Client: My starting design is a nanobody against a polyketide cyclase/dehydrase from Gammaproteobacteria.

Target: MSQHHIRITQDSARPVGELFAALADHNKLNKVFLIPVRRIRDGQPDVNGAGSVRRMGPPPLGIEETVTAAQADEFIEYRITRNGGPVRNHKGRLDFAATERGSQVTWTIDFEAPLAPIGRALELGLSQALKMGLKRIA

Starting binder: QVQLVESGGGLVQAGGSLRLSCAASGFLFGIIAMAWFRRAPGKEREFVAAIIWLDDETFYTDSVKGRFTISRDHAKNTVSLQMNSLRPEDTAVYYCATLRFFRNFDYWGQGTRVTVSA

Folding the sequences together gives this model.
Amino acid sequence: MSQHHIRITQDSARPVGELFAALADHNKLNKVFLIPVRRIRDGQPDVNGAGSVRRMGPPPLGIEETVTAAQADEFIEYRITRNGGPVRNHKGRLDFAATERGSQVTWTIDFEAPLAPIGRALELGLSQALKMGLKRIA
Amino acid sequence: QVQLVESGGGLVQAGGSLRLSCAASGFLFGIIAMAWFRRAPGKEREFVAAIIWLDDETFYTDSVKGRFTISRDHAKNTVSLQMNSLRPEDTAVYYCATLRFFRNFDYWGQGTRVTVSA
Repeated sequence: MSQHHIRITQDSARPVGELFAALADHNKLNKVFLIPVRRIRDGQPDVNGAGSVRRMGPPPLGIEETVTAAQADEFIEYRITRNGGPVRNHKGRLDFAATERGSQVTWTIDFEAPLAPIGRALELGLSQALKMGLKRIA
Repeated sequence: QVQLVESGGGLVQAGGSLRLSCAASGFLFGIIAMAWFRRAPGKEREFVAAIIWLDDETFYTDSVKGRFTISRDHAKNTVSLQMNSLRPEDTAVYYCATLRFFRNFDYWGQGTRVTVSA
């Protein structure tokens, strides 16, 4: 198994509450990834918070990610819980901060892959998609 | 929807060289890597080499490093495997495959046979 790490930081002129709301709503993540994303299970007490699940991608892709912890305007933690293909021990985290000119988000993803080229291809491709997607919504 | 056609296999004596080619056509959206695998008689398919679509970084299994070179032609959507200093243990059917986001290798060619005689 090879280990892979992604870390993308994006500044935004939006207040931290707006940036957080844009990225916390599962049903708006299609604006980041340009693929279908839909909440399929509500969290409690926040429908997009801890315990919530999203399905990402058109059929038959359909990977499922579960929010494991969240704090408004501060962070979101999640992991793949179904259909991640060859990926193992996936963990994702968004950290939010207010800045003098608006806000900033840092998106960190860690995962393992059975072959280095699988992991590296995914690392590069996902990093590029996140960079472009965060710029689009920032 | 992706079609992969391998070519360039054949019979060669140990120490010789062959160049395999894989032409990709159809719906190529979402590919993040292409790879060569091989299956020797009586064995399971094993990874040989890969090239990452975004930056052309290459990977090789240890037994072929320094002897095999994977490359691609961006204009023709072809991937090639230059195999030098061939050994009898390189005898196998060689397969080209594509990798997409969060998928295992999902499209495969029919394979091209390489036989290396002692």

How does it sit?

Consultant: Mostly along a target helix. Numbering each chain sequentially, binder I32, F47, A50, I52, L54 and F59 cover target A116, P117, R120, A121, L122 and L124, while binder E57 forms a salt bridge with target R120. In the binder's CDR3 loop, L99 and F105 meet target I118, F101 lies farther along the helix, R103 reaches target L61, and F102 occupies a hydrophobic patch.

All structures and binding changes here are computed predictions, not observations. Each step makes replacements in the template, meaning the best binder so far.

Client: Binder I52 touches target P117 and A121, and F101 touches target L122, G125 and L126. Suppose I52M/F101T were introduced. What would happen to binding?

Consultant: It would probably weaken greatly. No reliable pose emerges, so contacts cannot tell us which replacement is responsible.

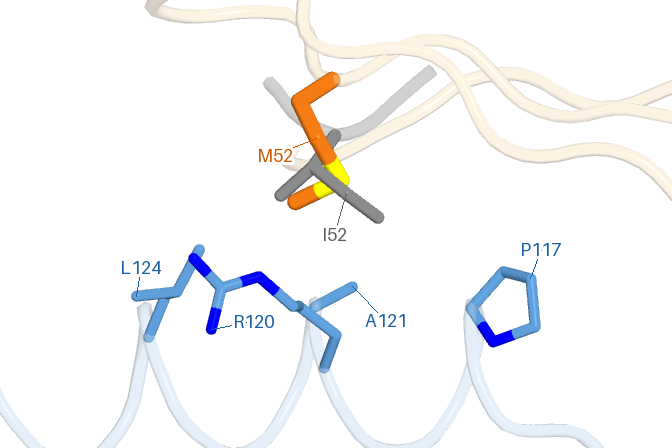
I52M beside target P117, R120, A121 and L124, with the old side chain gray, the new one orange and target residues blue. These views use one predicted model apiece and draw its polar contacts as dashes; the description keeps to bonds found in a majority of the models.

Client: Binder N104 only grazes target P86. How does I52M/N104M stack up against the template?

Consultant: Far behind in the prediction, again without a dependable pose. Both steps share I52M, suggesting that flexible methionine substitutes poorly for branched isoleucine, though it is never tested alone.

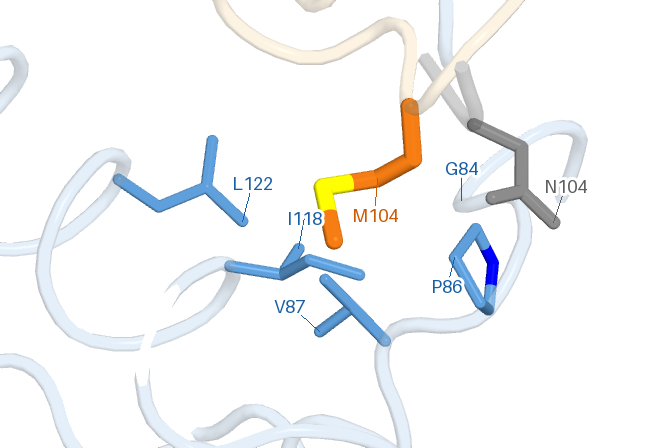
N104M near target G84, P86, V87, I118 and L122.

Client: Binder A33 brushes target A121, and D55 rests against target L124. Does A33L/D55N improve recognition?

Consultant: Yes, predicted recognition improves, and this becomes the template. L33 reaches target P117 and I118, while N55 only skims target R120 and L124. Binder F37 gains target L115, E57 adds packing against R120, and I52 trades P117 for R120. Leucine may fill a gap, or removing a charge beside hydrophobic L124 may help.

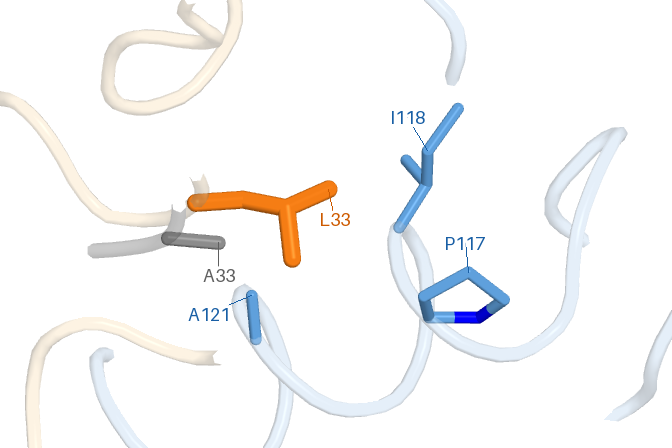
A33L beside target P117, I118 and A121.

Client: Binder F102 nestles among target I63, I80, G84, V87, L122 and L126, and F105 meets target I118. So if I introduce F102S/F105E, does binding go down?

Consultant: Yes, it is predicted to drop. S102 holds no steady contact, and E105 just grazes target L61. A small polar group and a charge probably cannot cover this greasy surface as the rings do.

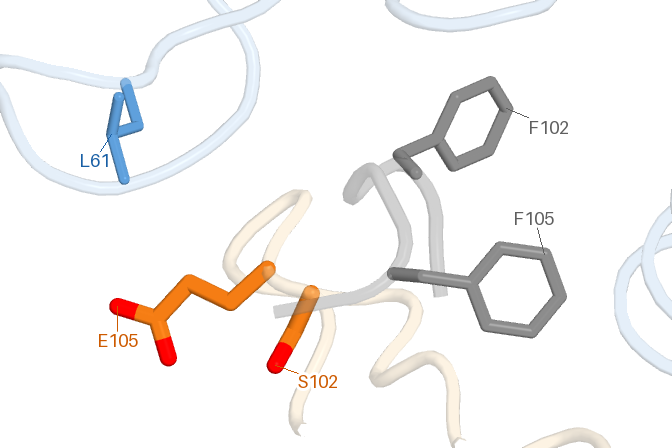
F102S/F105E near target L61, with the old binder laid onto the new pose.

Client: Binder L33 touches target P117 and I118, and E57 pairs with target R120. In your view, is L33Y/E57V a gain or a loss?

Consultant: Seemingly a large loss, with no trustworthy pose predicted. Tyrosine may crowd the helix, and valine cannot form the salt bridge; either could be responsible.

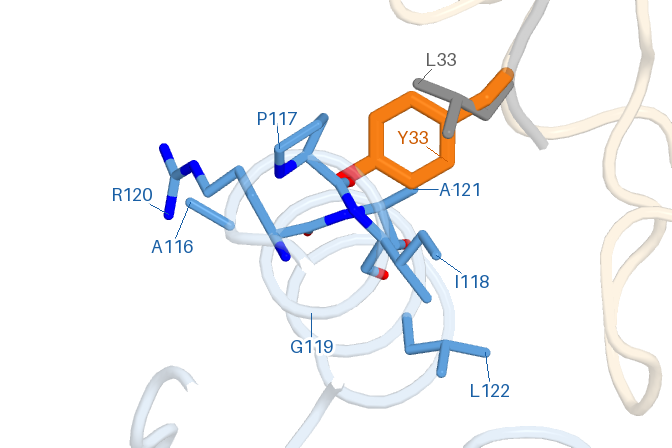
L33Y laid onto the earlier design's pose, beside target A116 through L122.

Client: Binder F101 lies against target L122, G125 and L126, while D106 has no steady partner. Is F101M/D106S a gain in affinity?

Consultant: No, predicted affinity is about unchanged, so the template stays. M101 keeps the same partners, and binder L33 adds target A121. The aromatic ring at 101 appears dispensable.

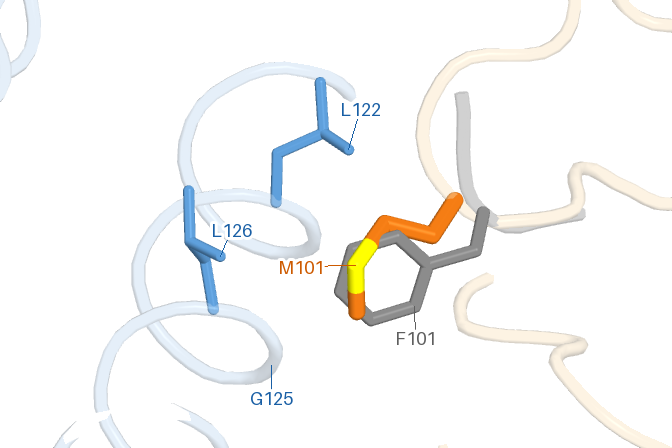
F101M beside target L122, G125 and L126.

Client: Binder L33 covers target P117 and I118, and N104 skims target G85 and P86. What would happen with L33A/N104G?

Consultant: Probably little change in predicted binding. A33 merely brushes target A121, and G104 target P86. Binder I52 shifts from target R120 back to P117, and L54 loses target Q128. This cautions against crediting leucine alone for the A33L/D55N gain. The template keeps L33.

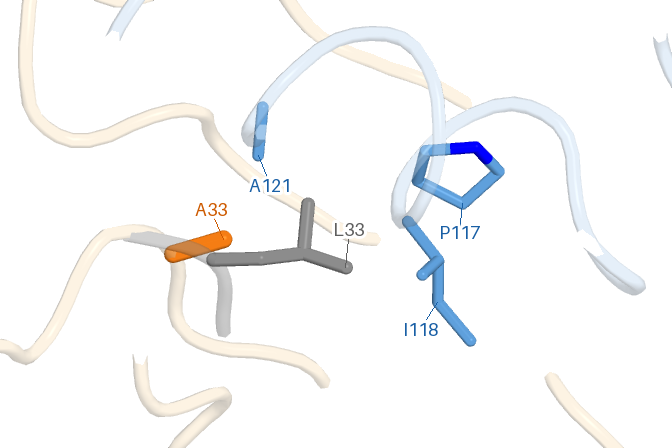
L33A beside target P117, I118 and A121.

Client: Binder I52 sits against target R120, A121 and L124, with N104 still skimming target G85 and P86. How does I52A/N104Q compare with the template?

Consultant: It is predicted to fall far behind. A52 scarcely reaches target L124, and Q104 has no lasting contact. Binder L33 gains target A121, but binder A50, L54 and E57 lose their packing against P117, L124 and R120, respectively. I infer that isoleucine helps seat the surrounding CDR2 loop.

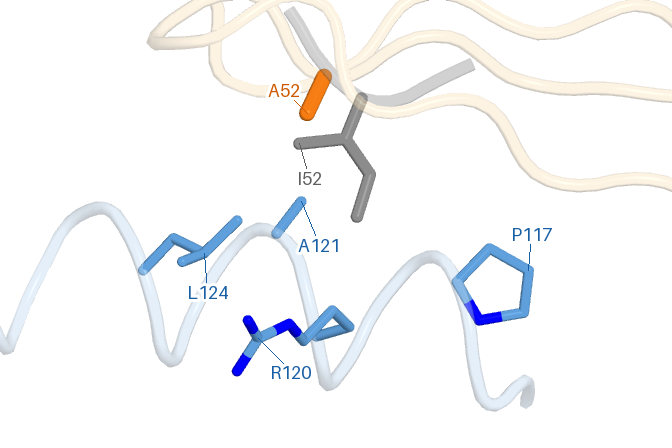
I52A beside target P117, R120, A121 and L124.

Client: Binder F59 covers target A116, P117 and R120, and F102 fills the patch around target I63, I80 and V87. Does F59W/F102W confer better recognition?

Consultant: No, modelled recognition is essentially unaffected, and the template stands. Both tryptophans keep the old partners, and W102 adds a backbone-to-backbone hydrogen bond with target G85. These sites seem to accommodate larger aromatics, with no net benefit from the pair.

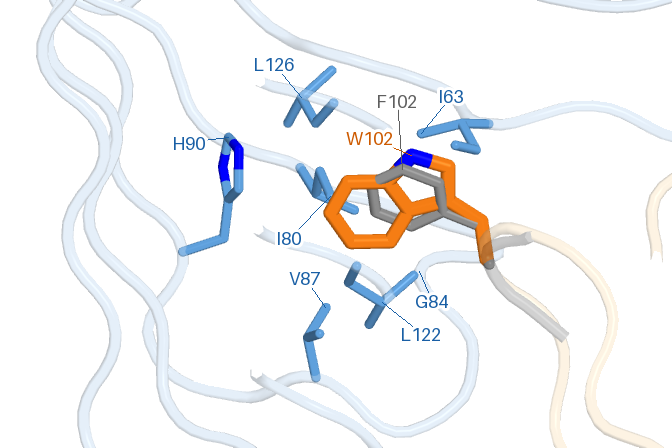
F102W among target I63, I80, G84, V87, H90, L122 and L126.

Client: Binder L33 meets target P117 and I118, and L54 meets target L124 and Q128. If I introduce L33Y/L54R, does binding go down?

Consultant: Yes, predicted binding drops sharply, leaving no convincing pose. Both variants carrying L33Y fare badly, which suggests limited room there, although arginine beside target L124 could also hurt.

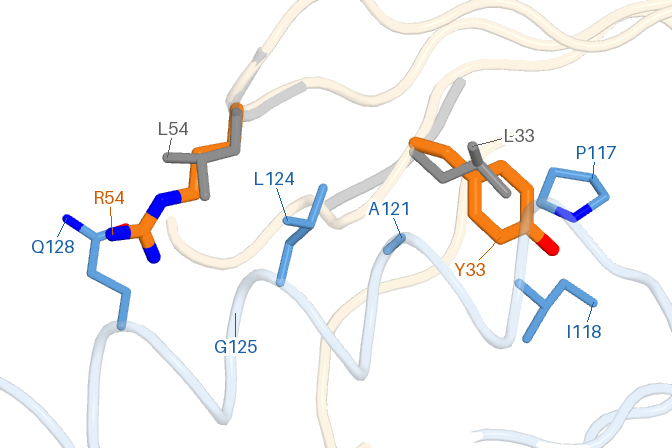
L33Y/L54R laid onto the earlier design's pose, near target P117, I118, A121, L124 and Q128.

Client: Binder I52 contacts target R120, A121 and L124, and F59 contacts target A116, P117 and R120. Would you call I52L/F59V a gain or a loss?

Consultant: A heavy loss, by the prediction, and the binder cannot be placed reliably. Both replacements stay hydrophobic, so shape may matter: leucine branches differently from isoleucine, and valine offers much less surface than phenylalanine.

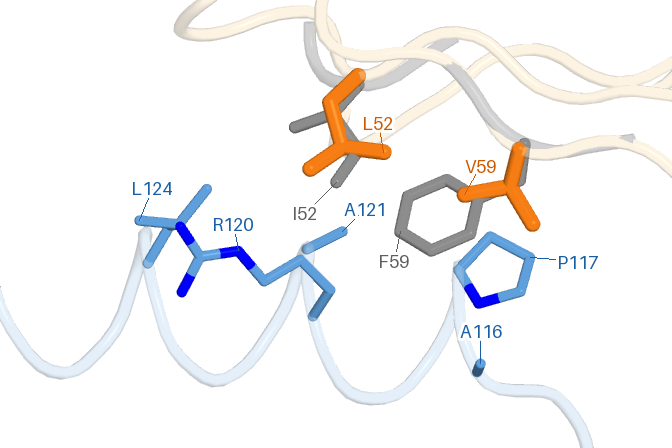
I52L/F59V laid onto the earlier design's pose, near target A116, P117, R120, A121 and L124.

Client: Binder A50 rests on target P117, and L54 on target L124 and Q128. Does A50W/L54N raise affinity?

Consultant: No, it greatly reduces expected affinity, and no credible pose results. Tryptophan probably overfills the space beside target P117, though losing leucine's hydrophobic contact may contribute.

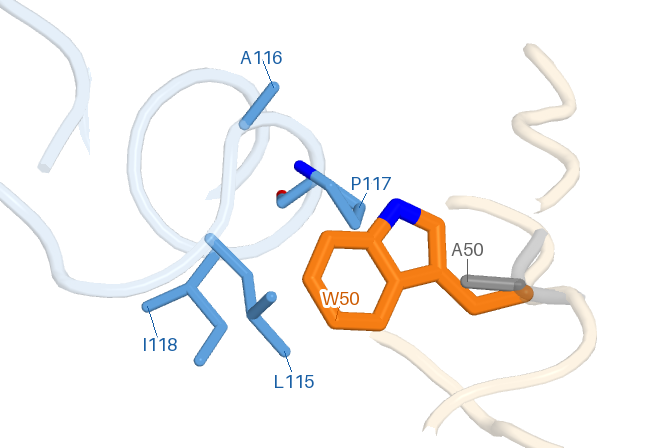
A50W laid onto the earlier design's pose, beside target L115 through I118.

Client: Binder F101 still lies against target L122, G125 and L126. Suppose F101P were introduced alone. What would binding do?

Consultant: It is predicted to improve, making this the template. P101 only brushes target L122; binder L33 gains target A121, while F37 loses target L115. The contacts do not explain the gain. Proline may restrain CDR3 in a shape that suits neighboring F102.

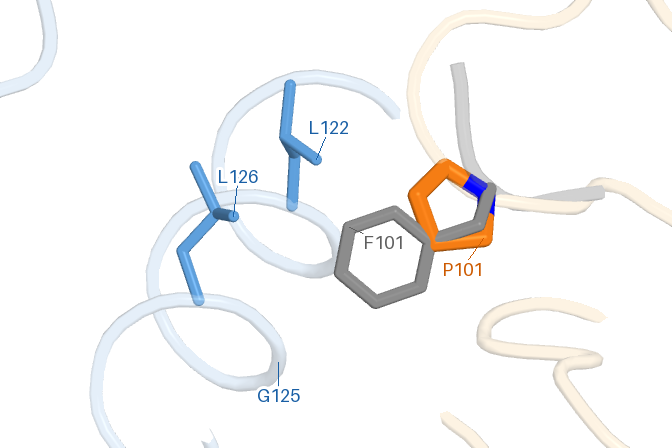
F101P beside target L122, G125 and L126.

Client: Binder L33 now touches target P117, I118 and A121, while N104 grazes target G85 and P86. How does L33A/N104D stack up?

Consultant: Roughly level in the prediction, so it is not adopted. A33 lightly touches target A121, and D104 target P86 and I118. Binder I52 exchanges target R120 and L124 for P117, perhaps compensating for the missing leucine.

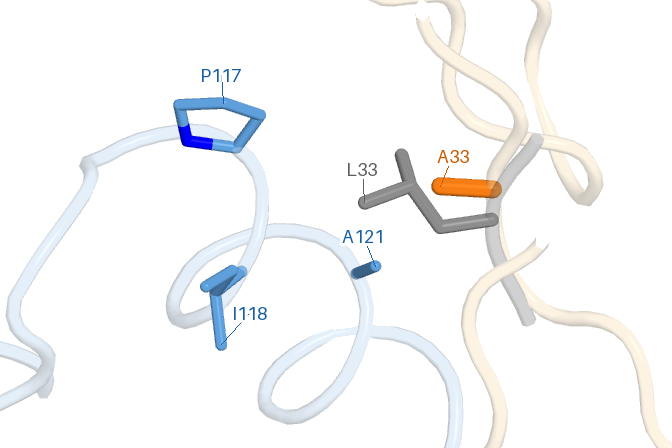
L33A near target P117, I118 and A121.

Client: Binder L54 leans on target L124 and Q128, with N104 at the edge of target G85 and P86. Does L54M/N104D improve recognition?

Consultant: No, predicted recognition holds steady, as does the template. M54 keeps leucine's partners, and D104 keeps the same faint contacts. Another hydrophobic side chain apparently serves at 54, and 104 seems to tolerate a charge.

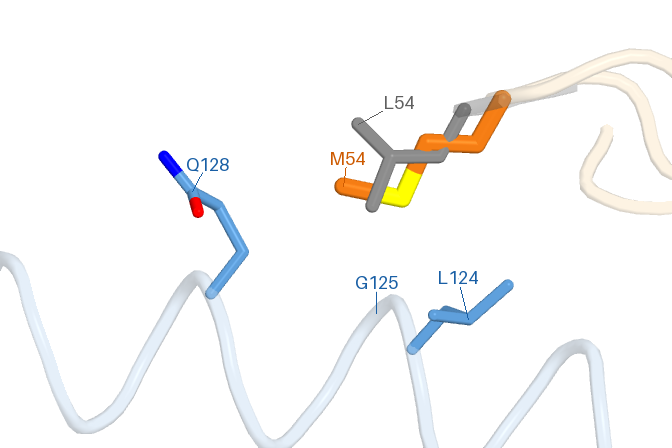
L54M beside target L124, G125 and Q128.

Client: Binder W53 has no steady target contact, and L99 touches target I118. If I introduce W53I/L99T, does binding go down?

Consultant: No, predicted binding goes up, and both replacements join the template. Neither I53 nor T99 steadily touches the target, but binder N104 now settles against target P86. The benefit may be indirect, through loop shape, and cannot be assigned to either replacement.

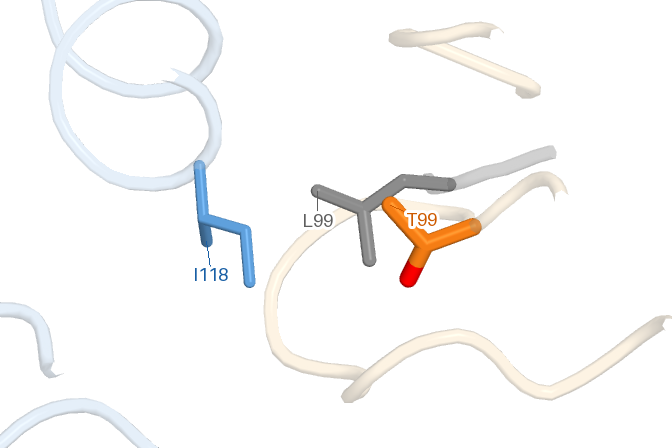
L99T beside target I118.

Client: Which design comes out best overall?

Consultant: The one carrying A33L/W53I/D55N/L99T/F101P. It is predicted to bind far better than the start, with a confidently modelled interface.

Final binder: QVQLVESGGGLVQAGGSLRLSCAASGFLFGIILMAWFRRAPGKEREFVAAIIILNDETFYTDSVKGRFTISRDHAKNTVSLQMNSLRPEDTAVYYCATTRPFRNFDYWGQGTRVTVSA

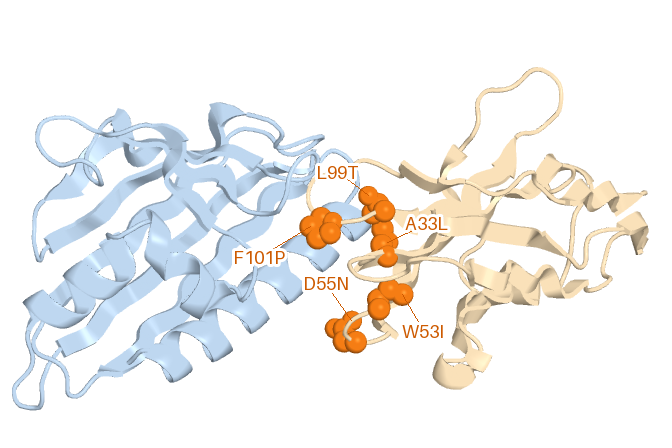
The whole final complex, with the target pale blue, the binder pale orange and side chains that differ from the start as orange spheres.

Client: What does this target want from a binder?

Consultant: The predictions favor closely fitted hydrophobic coverage from target L115 to Q128, supplied by binder I32, L33, F47, A50, I52, L54, F59 and F105, with E57 pairing with target R120. They also favor an aromatic at binder 102 for the patch around target I63, I80 and V87.

On the binder, that suggests keeping isoleucine at 52, a small residue at 50, leucine or alanine at 33, leucine or methionine at 54, and phenylalanine or tryptophan at 59 and 102. Proline is favored at 101 despite making less contact, while N55, I53 and T99 are supported only as members of pairs.

The predictions argue against bulky aromatics at 33 or 50, reshaping 52, valine at 57 or 59, and polar replacements at 102 and 105 together. Each warning comes from paired replacements, so individual blame remains an inference.